Designing a minibinder against S-adenosylmethionine decarboxylase proenzyme

The binder covers a face of the S-adenosylmethionine decarboxylase proenzyme from Chlamydiota that is built mainly of beta strands. Isoleucine, leucine and phenylalanine side chains lie there among histidines, serines and a few charged residues, with short loops linking the strands.

Target sequence: MEIENINKKNKEILSYDFFGKHLLANYIDCSFEALIDFKKLEEVIKKGCIAAKATVLDYKSQIFQPNNGFSMIVLLSESHASIHTYPEHKSCFIDFFTCGTTCQPQNFNDILQNFLKPKVIKQKIFLRENQIEEEHFQRK

Starting minibinder, 65 residues: GPERARERLRQFFQLVFELFSRVAPEIGPAVVKRLFEEVVEVQLEQWRSIVGDDEDFDVDDFLRQ

Backbone model:
């Protein structure tokens, strides 16, 4: 019976399985025409998820007035993708969480940027874990 | 401004809740709850950088409706 040093401050999580990659991206100076082509954008987002080897279970989208902002949530088998567009700023925010080691979030990026044609992409990739104790950034 | 961004985000969470509730029988309510919590966490993190640190969203209260 042993609940050892895991809860001590001196922990190192060196041999852990990472369960997913989380791509966060801000596309800047996109094609305005692409941003307001809601039907095609929805199709492109689903295609991007499939190209990243994610399994699409379902999705919903909504258009927000007065600026024709588009938001979409995609339910993947154990993860999600989302997008929020701001046509008035020619920008959008993208969040693509992939699970496992087989998904390829760069393929999602490739599909979307070919359609949205952003001039600048600012992105980060995080490693996400659900079964392993995590260290937060609020260390003293 | 921040008020419009907050309202859009709340409406987005409602959209997510509607979607995930429709698939709960297929994938199980525990999986649905975990996925919803992940979505909320991501969106609040992005939203916080737009509107500041003290904006918060009570996930448990929202899920109870």
């Amino acid at each position: 019976m042993e609940i050892e040093n895991i809860n001590k401050k001196n922990k190192e999580i060196l041999s852990y399985d990472f369960f997913g990659k989380h791509l966060l991206a801000n596309y800047i100076d996109c094609s305005f025409e692409a941003l307001i082509d809601f039907k095609k954008l929805e199709e492109v987002i689903k295609k991007g998820c499939i190209a990243a080897k994610a399994t699409v279970l379902d999705y919903k989208s909504q258009i927000f007035q007065p600026n024709n902002g588009f938001s979409m949530i995609v339910l993947l088998s154990e993860s999600h993708a989302s997008i929020h567009t701001y046509p008035e700023h020619k920008s959008c925010f993208i969040d693509f969480f992939t699970c496992g080691t087989t998904c390829q979030p760069q393929n999602f990026n490739d599909i979307l940027q070919n359609f949205l044609k952003p001039k600048v992409i600012k992105q980060k990739i995080f490693l996400r874990e659900n079964q392993i104790e995590e260290e937060h950034f609020q260390r003293k | 401004g921040p008020e419009r961004a907050r309202e859009r985000l709340r409406q987005f969470f409602q959209l997510v809740f509607e979607l995930f509730s429709r698939v709960a029988p297929e994938i199980g309510p525990a999986v649905v709850k975990r996925l919803f919590e992940e979505v909320v966490e991501v969106q609040l993190e992005q939203w916080r950088s737009i509107v500041g640190d003290d904006e918060d969203f009570d996930v448990d209260d929202f899920l109870r409706q």

Two binder helices meet this surface. On the first, Arg8 hydrogen bonds to the target's Ser71 and nearby backbone, while Phe12, Leu15, Val16, Leu19 and Phe20 gather around the target's Ile73. The second lies across the target's His22, His80 and Asp95.

All structures and binding outcomes described here come from computation, not from experiment. Each candidate is made from the best design so far and compared with it, and its substitutions are carried forward only if it ranks higher.

1. With arginine in place of both Glu26 and Leu35, the first candidate ranks higher than the start. Leu35, on the second helix, only rests against the target's Ser79, whereas Arg35 lies along Glu78 and Ser79 and hydrogen bonds to the target backbone at Leu76 and Ser77. Arg26 just grazes the target's Leu57, and the binder's Gln46 gains a hydrogen bond to the target backbone at Ile94. A long, positive hydrogen bond donor beside an acidic loop is a plausible source of the gain, though neither substitution is tested alone. Both are carried forward.

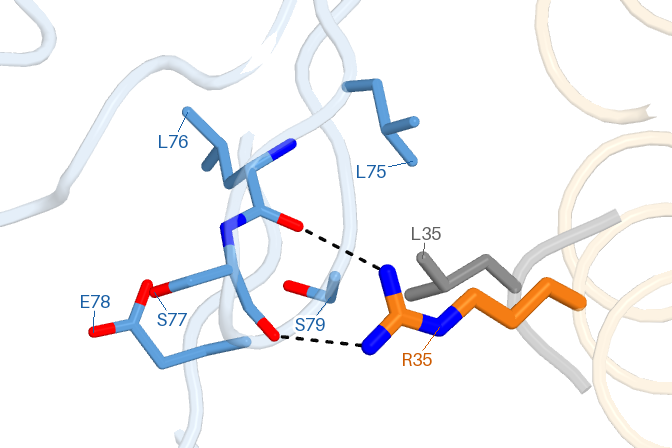
Arginine (orange) in place of Leu35 (gray), with target residues Leu75 to Ser79 in blue. Only one of the repeated predictions is pictured each time, with dashes for its possible hydrogen bonds; the description keeps to bonds found in a majority of the models.

2. The next candidate has aspartate in place of Glu18, tyrosine in place of Phe20 and lysine in place of Val42, and predicted binding is reduced. Tyr20 keeps the target's Leu75 but loses Ile73. Lys42 keeps the target's His22 but loses Asp95, despite their opposite charges. Position 18 hardly meets the target either way, so the cost may come from adding polar groups where nonpolar side chains fit.

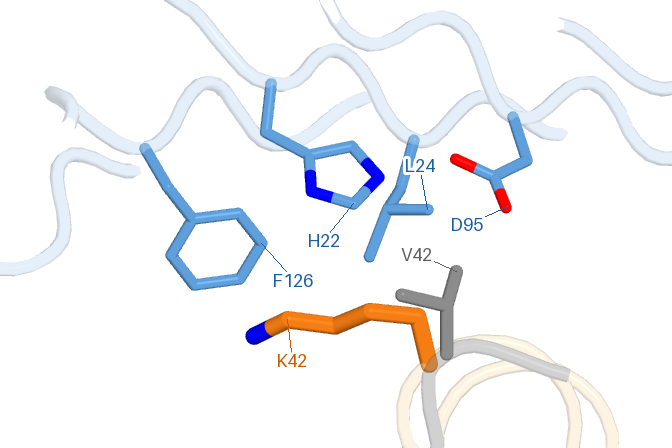
Lysine in place of Val42, with the target's His22, Leu24 and Asp95.

3. Alanine in place of both Leu15 and Arg35 is expected to give a weaker binder. Ala15 cannot reach the target's Lys60 and Ser61 as leucine does, and Ala35 gives up the hydrogen bonds to the target backbone at Leu76 and Ser77. The binder also shifts on the surface, which suggests that one or both longer side chains help hold it in register.

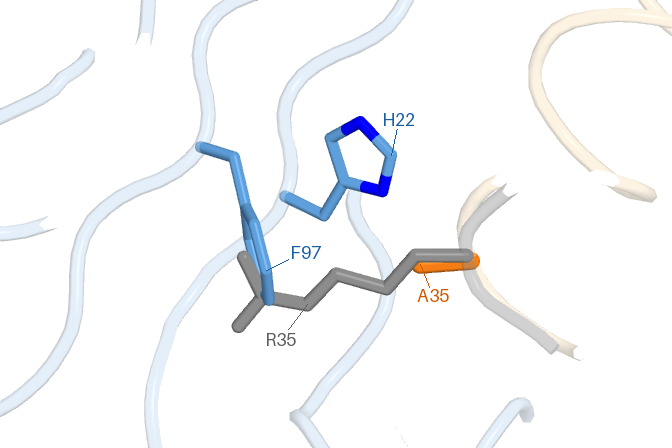
Alanine in place of Arg35, with the old binder laid onto the new pose and the target's His22 and Phe97 drawn.

4. A candidate with tyrosine in place of Phe12 and aspartate in place of Arg35 ranks lower. Tyr12 still sits against the target's Ser71, Ile73 and His84, but loses Met72. Asp35 only brushes the target's Leu75. Its side chain cannot donate arginine's hydrogen bonds, and its negative charge probably suits the neighborhood of the target's Glu78 poorly.

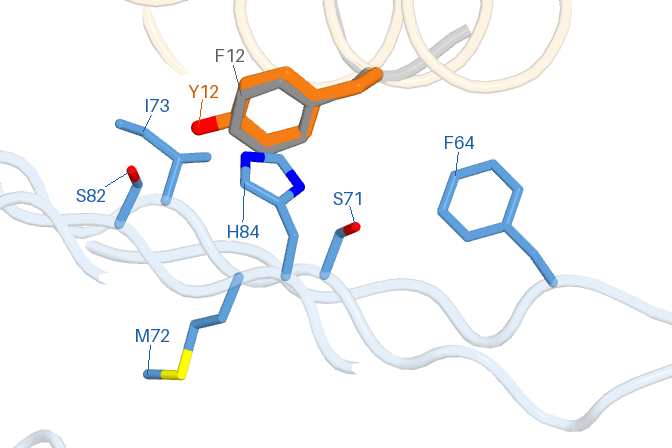
Tyrosine in place of Phe12, with the target's Ser71, Met72, Ile73 and His84.

5. Tyrosine in place of Phe12 returns, now with asparagine in place of Arg35, and predicted binding is reduced. Tyr12 again loses the target's Met72, and Asn35 skims the target's Glu78 and Ser79 without bonding to the backbone. A neutral residue at 35 does not rescue the design, so charge repulsion is unlikely to explain the previous result fully. Short reach, the shared tyrosine or both may be responsible.

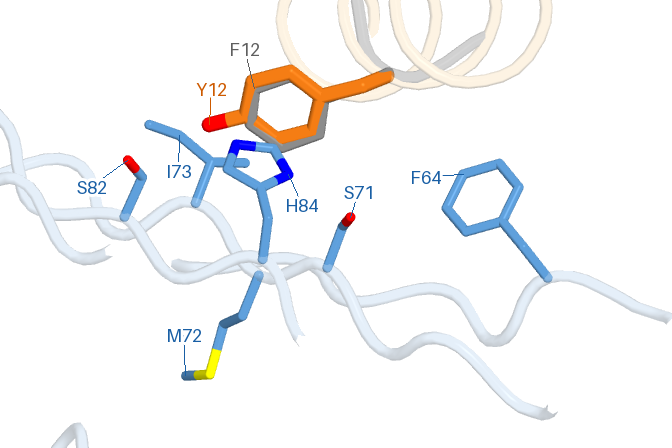
Tyrosine in place of Phe12, shown with the target's Phe64, Met72, Ile73 and His84.

6. With arginine in place of Gln11, alanine in place of Ser49 and leucine in place of Ile50, the candidate ranks lower. Arg11 stays against the target's Phe64 but lacks glutamine's hydrogen bond to Gln62. Position 49 has no lasting contact, and Leu50 keeps the target's Phe93. The missing bond may contribute, as may losses elsewhere: the binder's Phe20 and Gln46 let go of the target's Ile73 and Ile94, respectively.

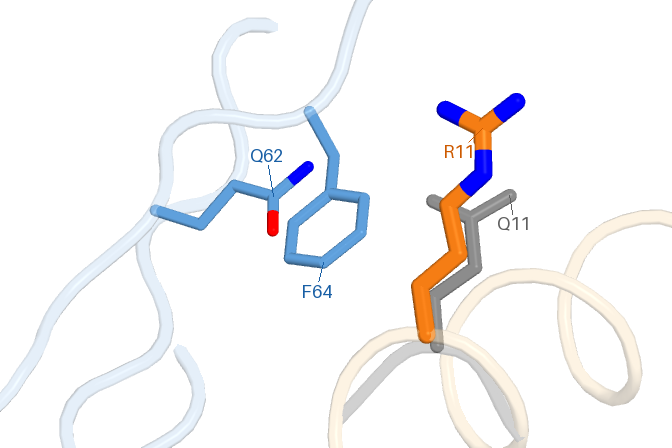
Arginine in place of Gln11, with the target's Gln62 and Phe64.

7. Serine in place of Phe12, together with isoleucine in place of Arg34, is expected to make a weaker binder. The phenylalanine ring fills the space among the target's Ser71, Met72, Ile73 and His84, where the small serine makes only glancing contact. Neither residue at 34 engages the target steadily, so the lost ring is the likelier cause. A new salt bridge from the binder's Glu18 to the target's Lys60 does not make up the difference.

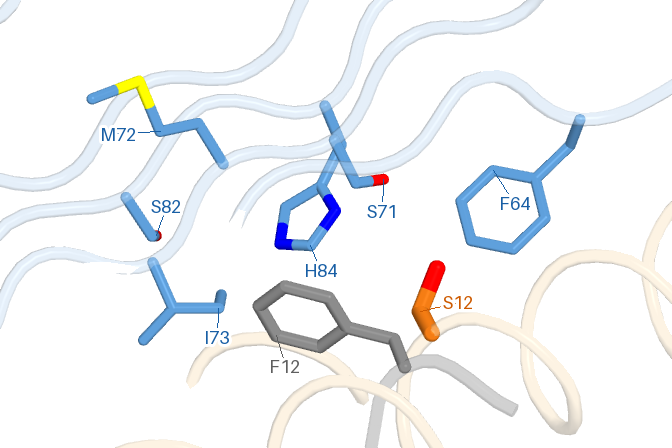
Serine in place of Phe12, with the target's Phe64, Ser71, Ile73 and His84.

8. This candidate carries glutamine in place of Val42 and valine in place of Gln43, and it ranks lower. Gln42 keeps the target's His22 and Asp95 and adds Leu24. Val43 touches the target's His84 but cannot form glutamine's hydrogen bonds to Ser82, His84 and Asp95. A nonpolar group in that polar patch may be unfavorable, as may a polar group at 42, and the two effects cannot be separated.

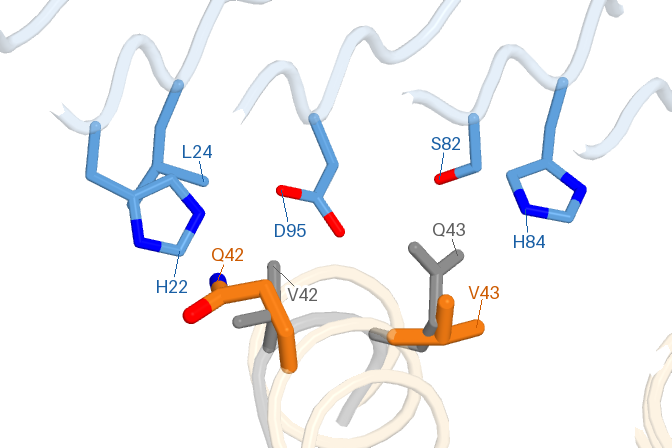
Glutamine in place of Val42 and valine in place of Gln43, with the target's His22, Ser82, His84 and Asp95.

9. With leucine in place of Phe12, arginine in place of Leu19 and histidine in place of Phe20, predicted binding is greatly reduced. The binder can no longer be placed reliably on the target, so there are no new contacts to read. All three original side chains press on the target's Ile73. Shrinking one while making the others charged or polar probably breaks up this hydrophobic cluster.

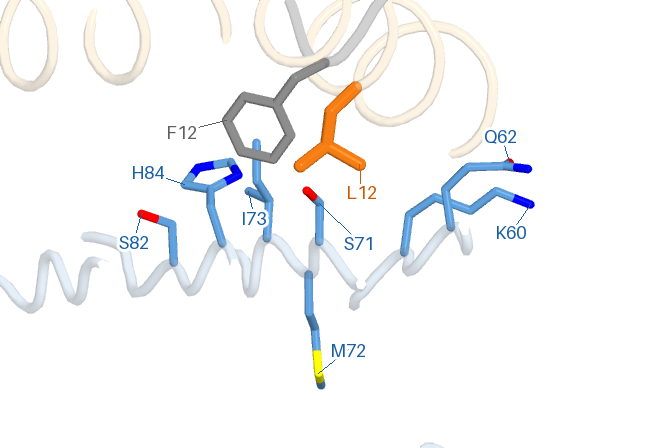
Leucine in place of Phe12, with the target's Ser71, Met72, Ile73 and His84.

10. Threonine in place of Arg8, with leucine in place of both Phe12 and Ile50, gives a candidate that ranks lower. Thr8 retains the target's Phe64 but loses the hydrogen bonds to Ser71 and the backbone of Phe70 and Thr85. Leu12 holds the target's Ile73 and His84 without Ser71 or Met72, and Leu50 slips off the target's Phe93. Each position loses contact, so any of them could contribute.

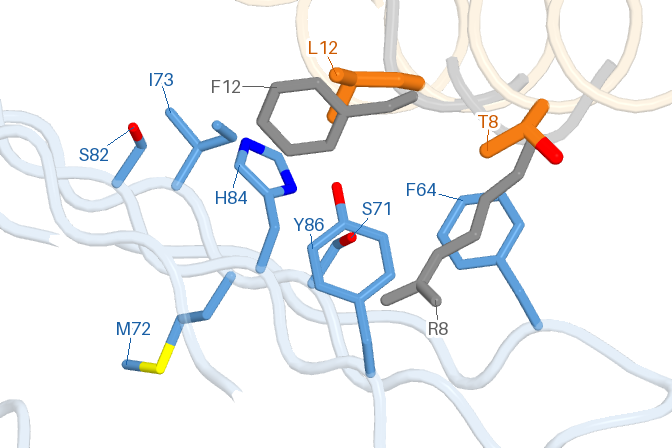
Leucine in place of Phe12 and threonine in place of Arg8, with the target's Phe64, Ser71, Ile73 and His84.

11. With glutamine in place of Glu38 and serine in place of Gln43, predicted binding is improved. The contacts do not explain this. Glu38 rests on the target's Phe97, which Gln38 only grazes, and Ser43 gives up the hydrogen bonds to the target's Ser82, His84 and Asp95. Those bonds appear dispensable, perhaps because polar groups must shed water to form them. This candidate becomes the best design so far.

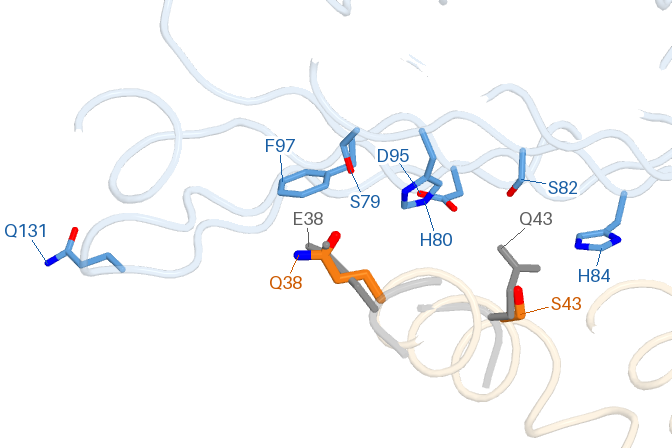
Serine in place of Gln43 and glutamine in place of Glu38, with the target's Ser82, His84, Asp95 and Phe97.

12. A candidate with asparagine in place of Val23, glycine in place of Val31 and methionine in place of Trp47 is expected to be a stronger binder. Asn23 preserves valine's contact with the target's Leu75 and adds a hydrogen bond to Asp58, while the binder's Arg26 now bonds to the target backbone at Leu57. Met47 keeps the target's His84 and Phe93 but loses Tyr86, which the binder's Arg8 picks up. Position 31 has no stable contact. The new hydrogen bonds may account for the gain, and all three substitutions are carried forward.

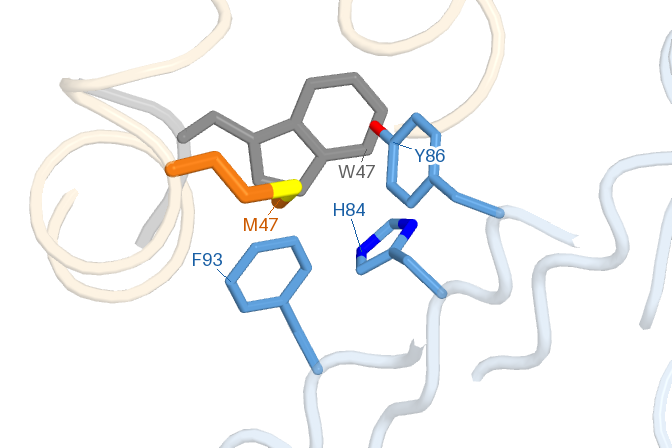
Methionine in place of Trp47, with the target's His84, Tyr86 and Phe93.

13. Asparagine in place of Arg26 and glutamine in place of Ile27 give a candidate that ranks lower. The shorter Asn26 loses the hydrogen bond to the target backbone at Leu57. Gln27 still lies against the target's Leu75, but an amide is probably a poorer partner for leucine than isoleucine is. Either change could explain the result.

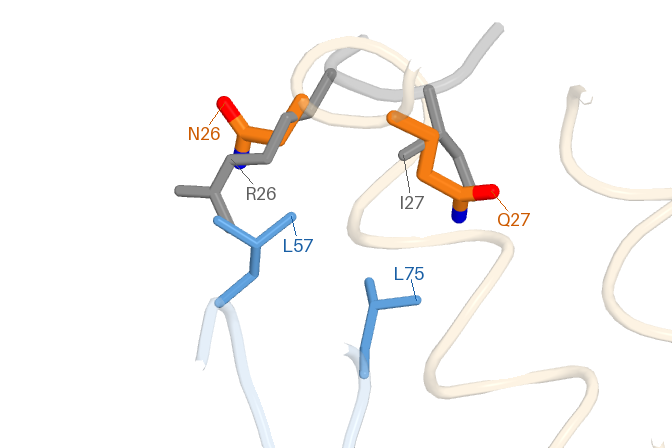
Glutamine in place of Ile27 and asparagine in place of Arg26, with the target's Leu57 and Leu75.

14. With glycine in place of Leu19 and leucine in place of Val42, the candidate is expected to be a much weaker binder. Leu19 spans the target's Asp58, Tyr59, Lys60 and Ile73, and glycine leaves that patch almost uncovered. Glycine also tends to destabilize a helix, which makes it the likelier cause, although Leu42 loses the target's Asp95 and may share the blame.

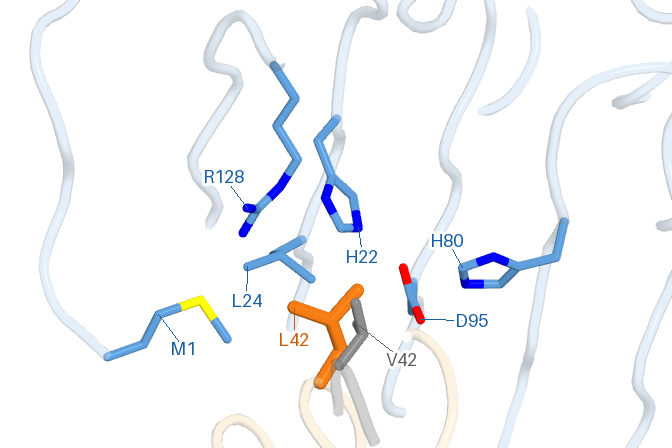
Leucine in place of Val42, with the target's His22, Leu24 and Asp95.

15. Methionine in place of Leu15, glutamine in place of Ser49 and leucine in place of Ile50 leave predicted binding essentially unchanged. Met15 keeps the target's Lys60 and Gln62 and trades Ile73 for Ser61. Leu50 keeps the target's Tyr86 but loses Phe93, and Gln49 finds no steady partner. These similar-sized hydrophobic exchanges seem tolerated here, but none of the substitutions is kept.

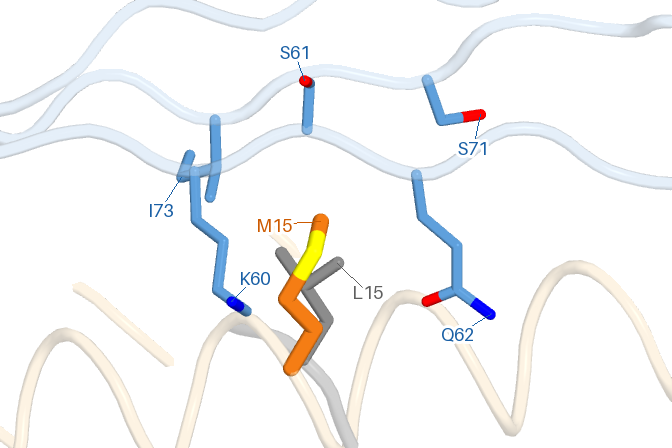
Methionine in place of Leu15, with the target's Lys60, Ser61, Gln62 and Ile73.

16. The candidate with tryptophan in place of Phe20 and glutamine in place of Ile27 ranks lower. Trp20 keeps the target's Ile73 and Leu75 and adds His80. Gln27 stays on the target's Leu75, while the binder's Arg35 comes off it. The contacts offer no clear explanation. Both candidates containing Gln27 rank lower, which casts suspicion on its polarity without clearing the bulkier ring.

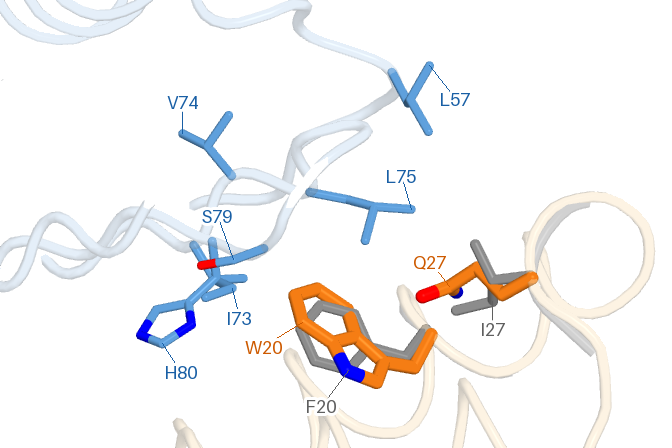
Tryptophan in place of Phe20 and glutamine in place of Ile27, with the target's Ile73, Leu75 and His80.

17. With methionine in place of Leu19 and isoleucine in place of Val42, the candidate ranks about level with the best design so far. Met19 covers the same patch as leucine and also reaches the target's Leu75. Ile42, branched near the backbone like valine, keeps the target's His22 and Asp95. Both positions seem to accept a close hydrophobic relative, though neither substitution is carried forward.

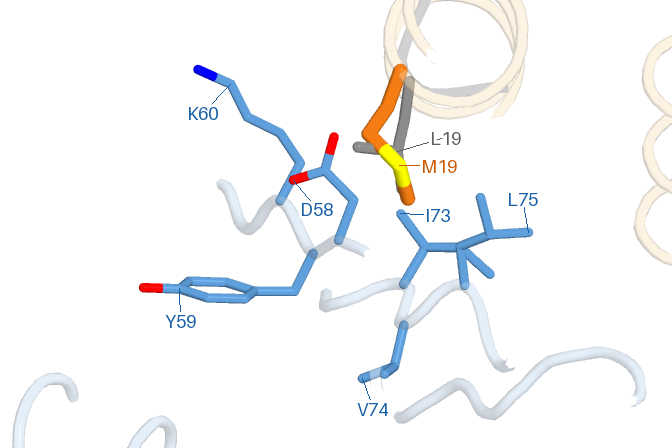
Methionine in place of Leu19, with the target's Asp58, Tyr59, Lys60, Ile73 and Leu75.

18. Threonine in place of Arg22 and asparagine in place of Gln46 leave predicted binding about the same. Thr22 loses the salt bridge to the target's Asp58, but also removes a positive charge from beside the target's Lys60, and these effects may cancel. Asn46 preserves the hydrogen bond to the target backbone at Ile94 while moving from the target's Phe93 to Leu24. Neither substitution is kept.

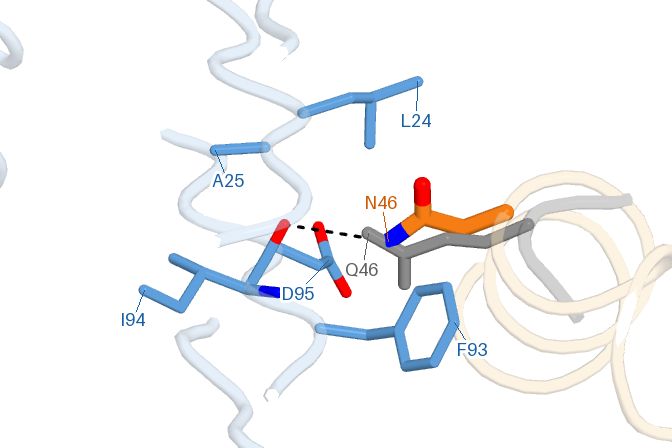
Asparagine in place of Gln46, with the target's Leu24, Phe93 and Ile94.

The best design overall is candidate 12, which ranks far higher than the start and has a confidently predicted interface. It differs from the starting binder in carrying Asn23, Arg26, Gly31, Arg35, Gln38, Ser43 and Met47.

Final sequence: GPERARERLRQFFQLVFELFSRNAPRIGPAGVKRRFEQVVEVSLEQMRSIVGDDEDFDVDDFLRQ

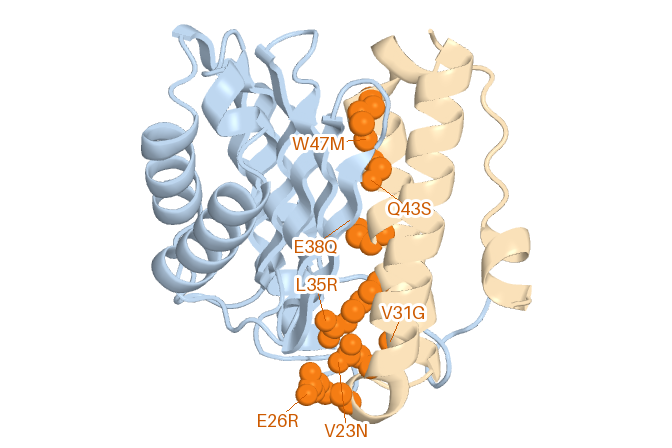
The final complex, with the target pale blue, the binder pale orange and the side chains that differ from the start as orange spheres.

Against this target, the predictions favor a hydrophobic face on the first helix, laid over the target's Ile73 and Leu75. That means phenylalanine at binder positions 12 and 20, leucine or methionine at 15 and 19, and isoleucine at 27. On the second helix they favor valine or isoleucine at 42, with nonpolar side chains at 47 and 50 near the target's Phe93.

Around these, the favored design has hydrogen bond donors that reach the target backbone: arginine at binder positions 8, 26 and 35, and an amide at 46. The binder's Gln11 and Asn23 add bonds to the target's Gln62 and Asp58. Glutamine at 38 and serine at 43 are favored as a pair, for reasons that remain unclear.

Because the substitutions come in groups, preferences at single positions are inferences. With that caution, the predictions argue against shortening the arginines at 8, 26 and 35, against polar side chains at 27 and 42, and against larger rings at 12 and 20. Above all, they favor keeping very small, polar or charged residues out of the cluster formed by binder positions 12, 19 and 20.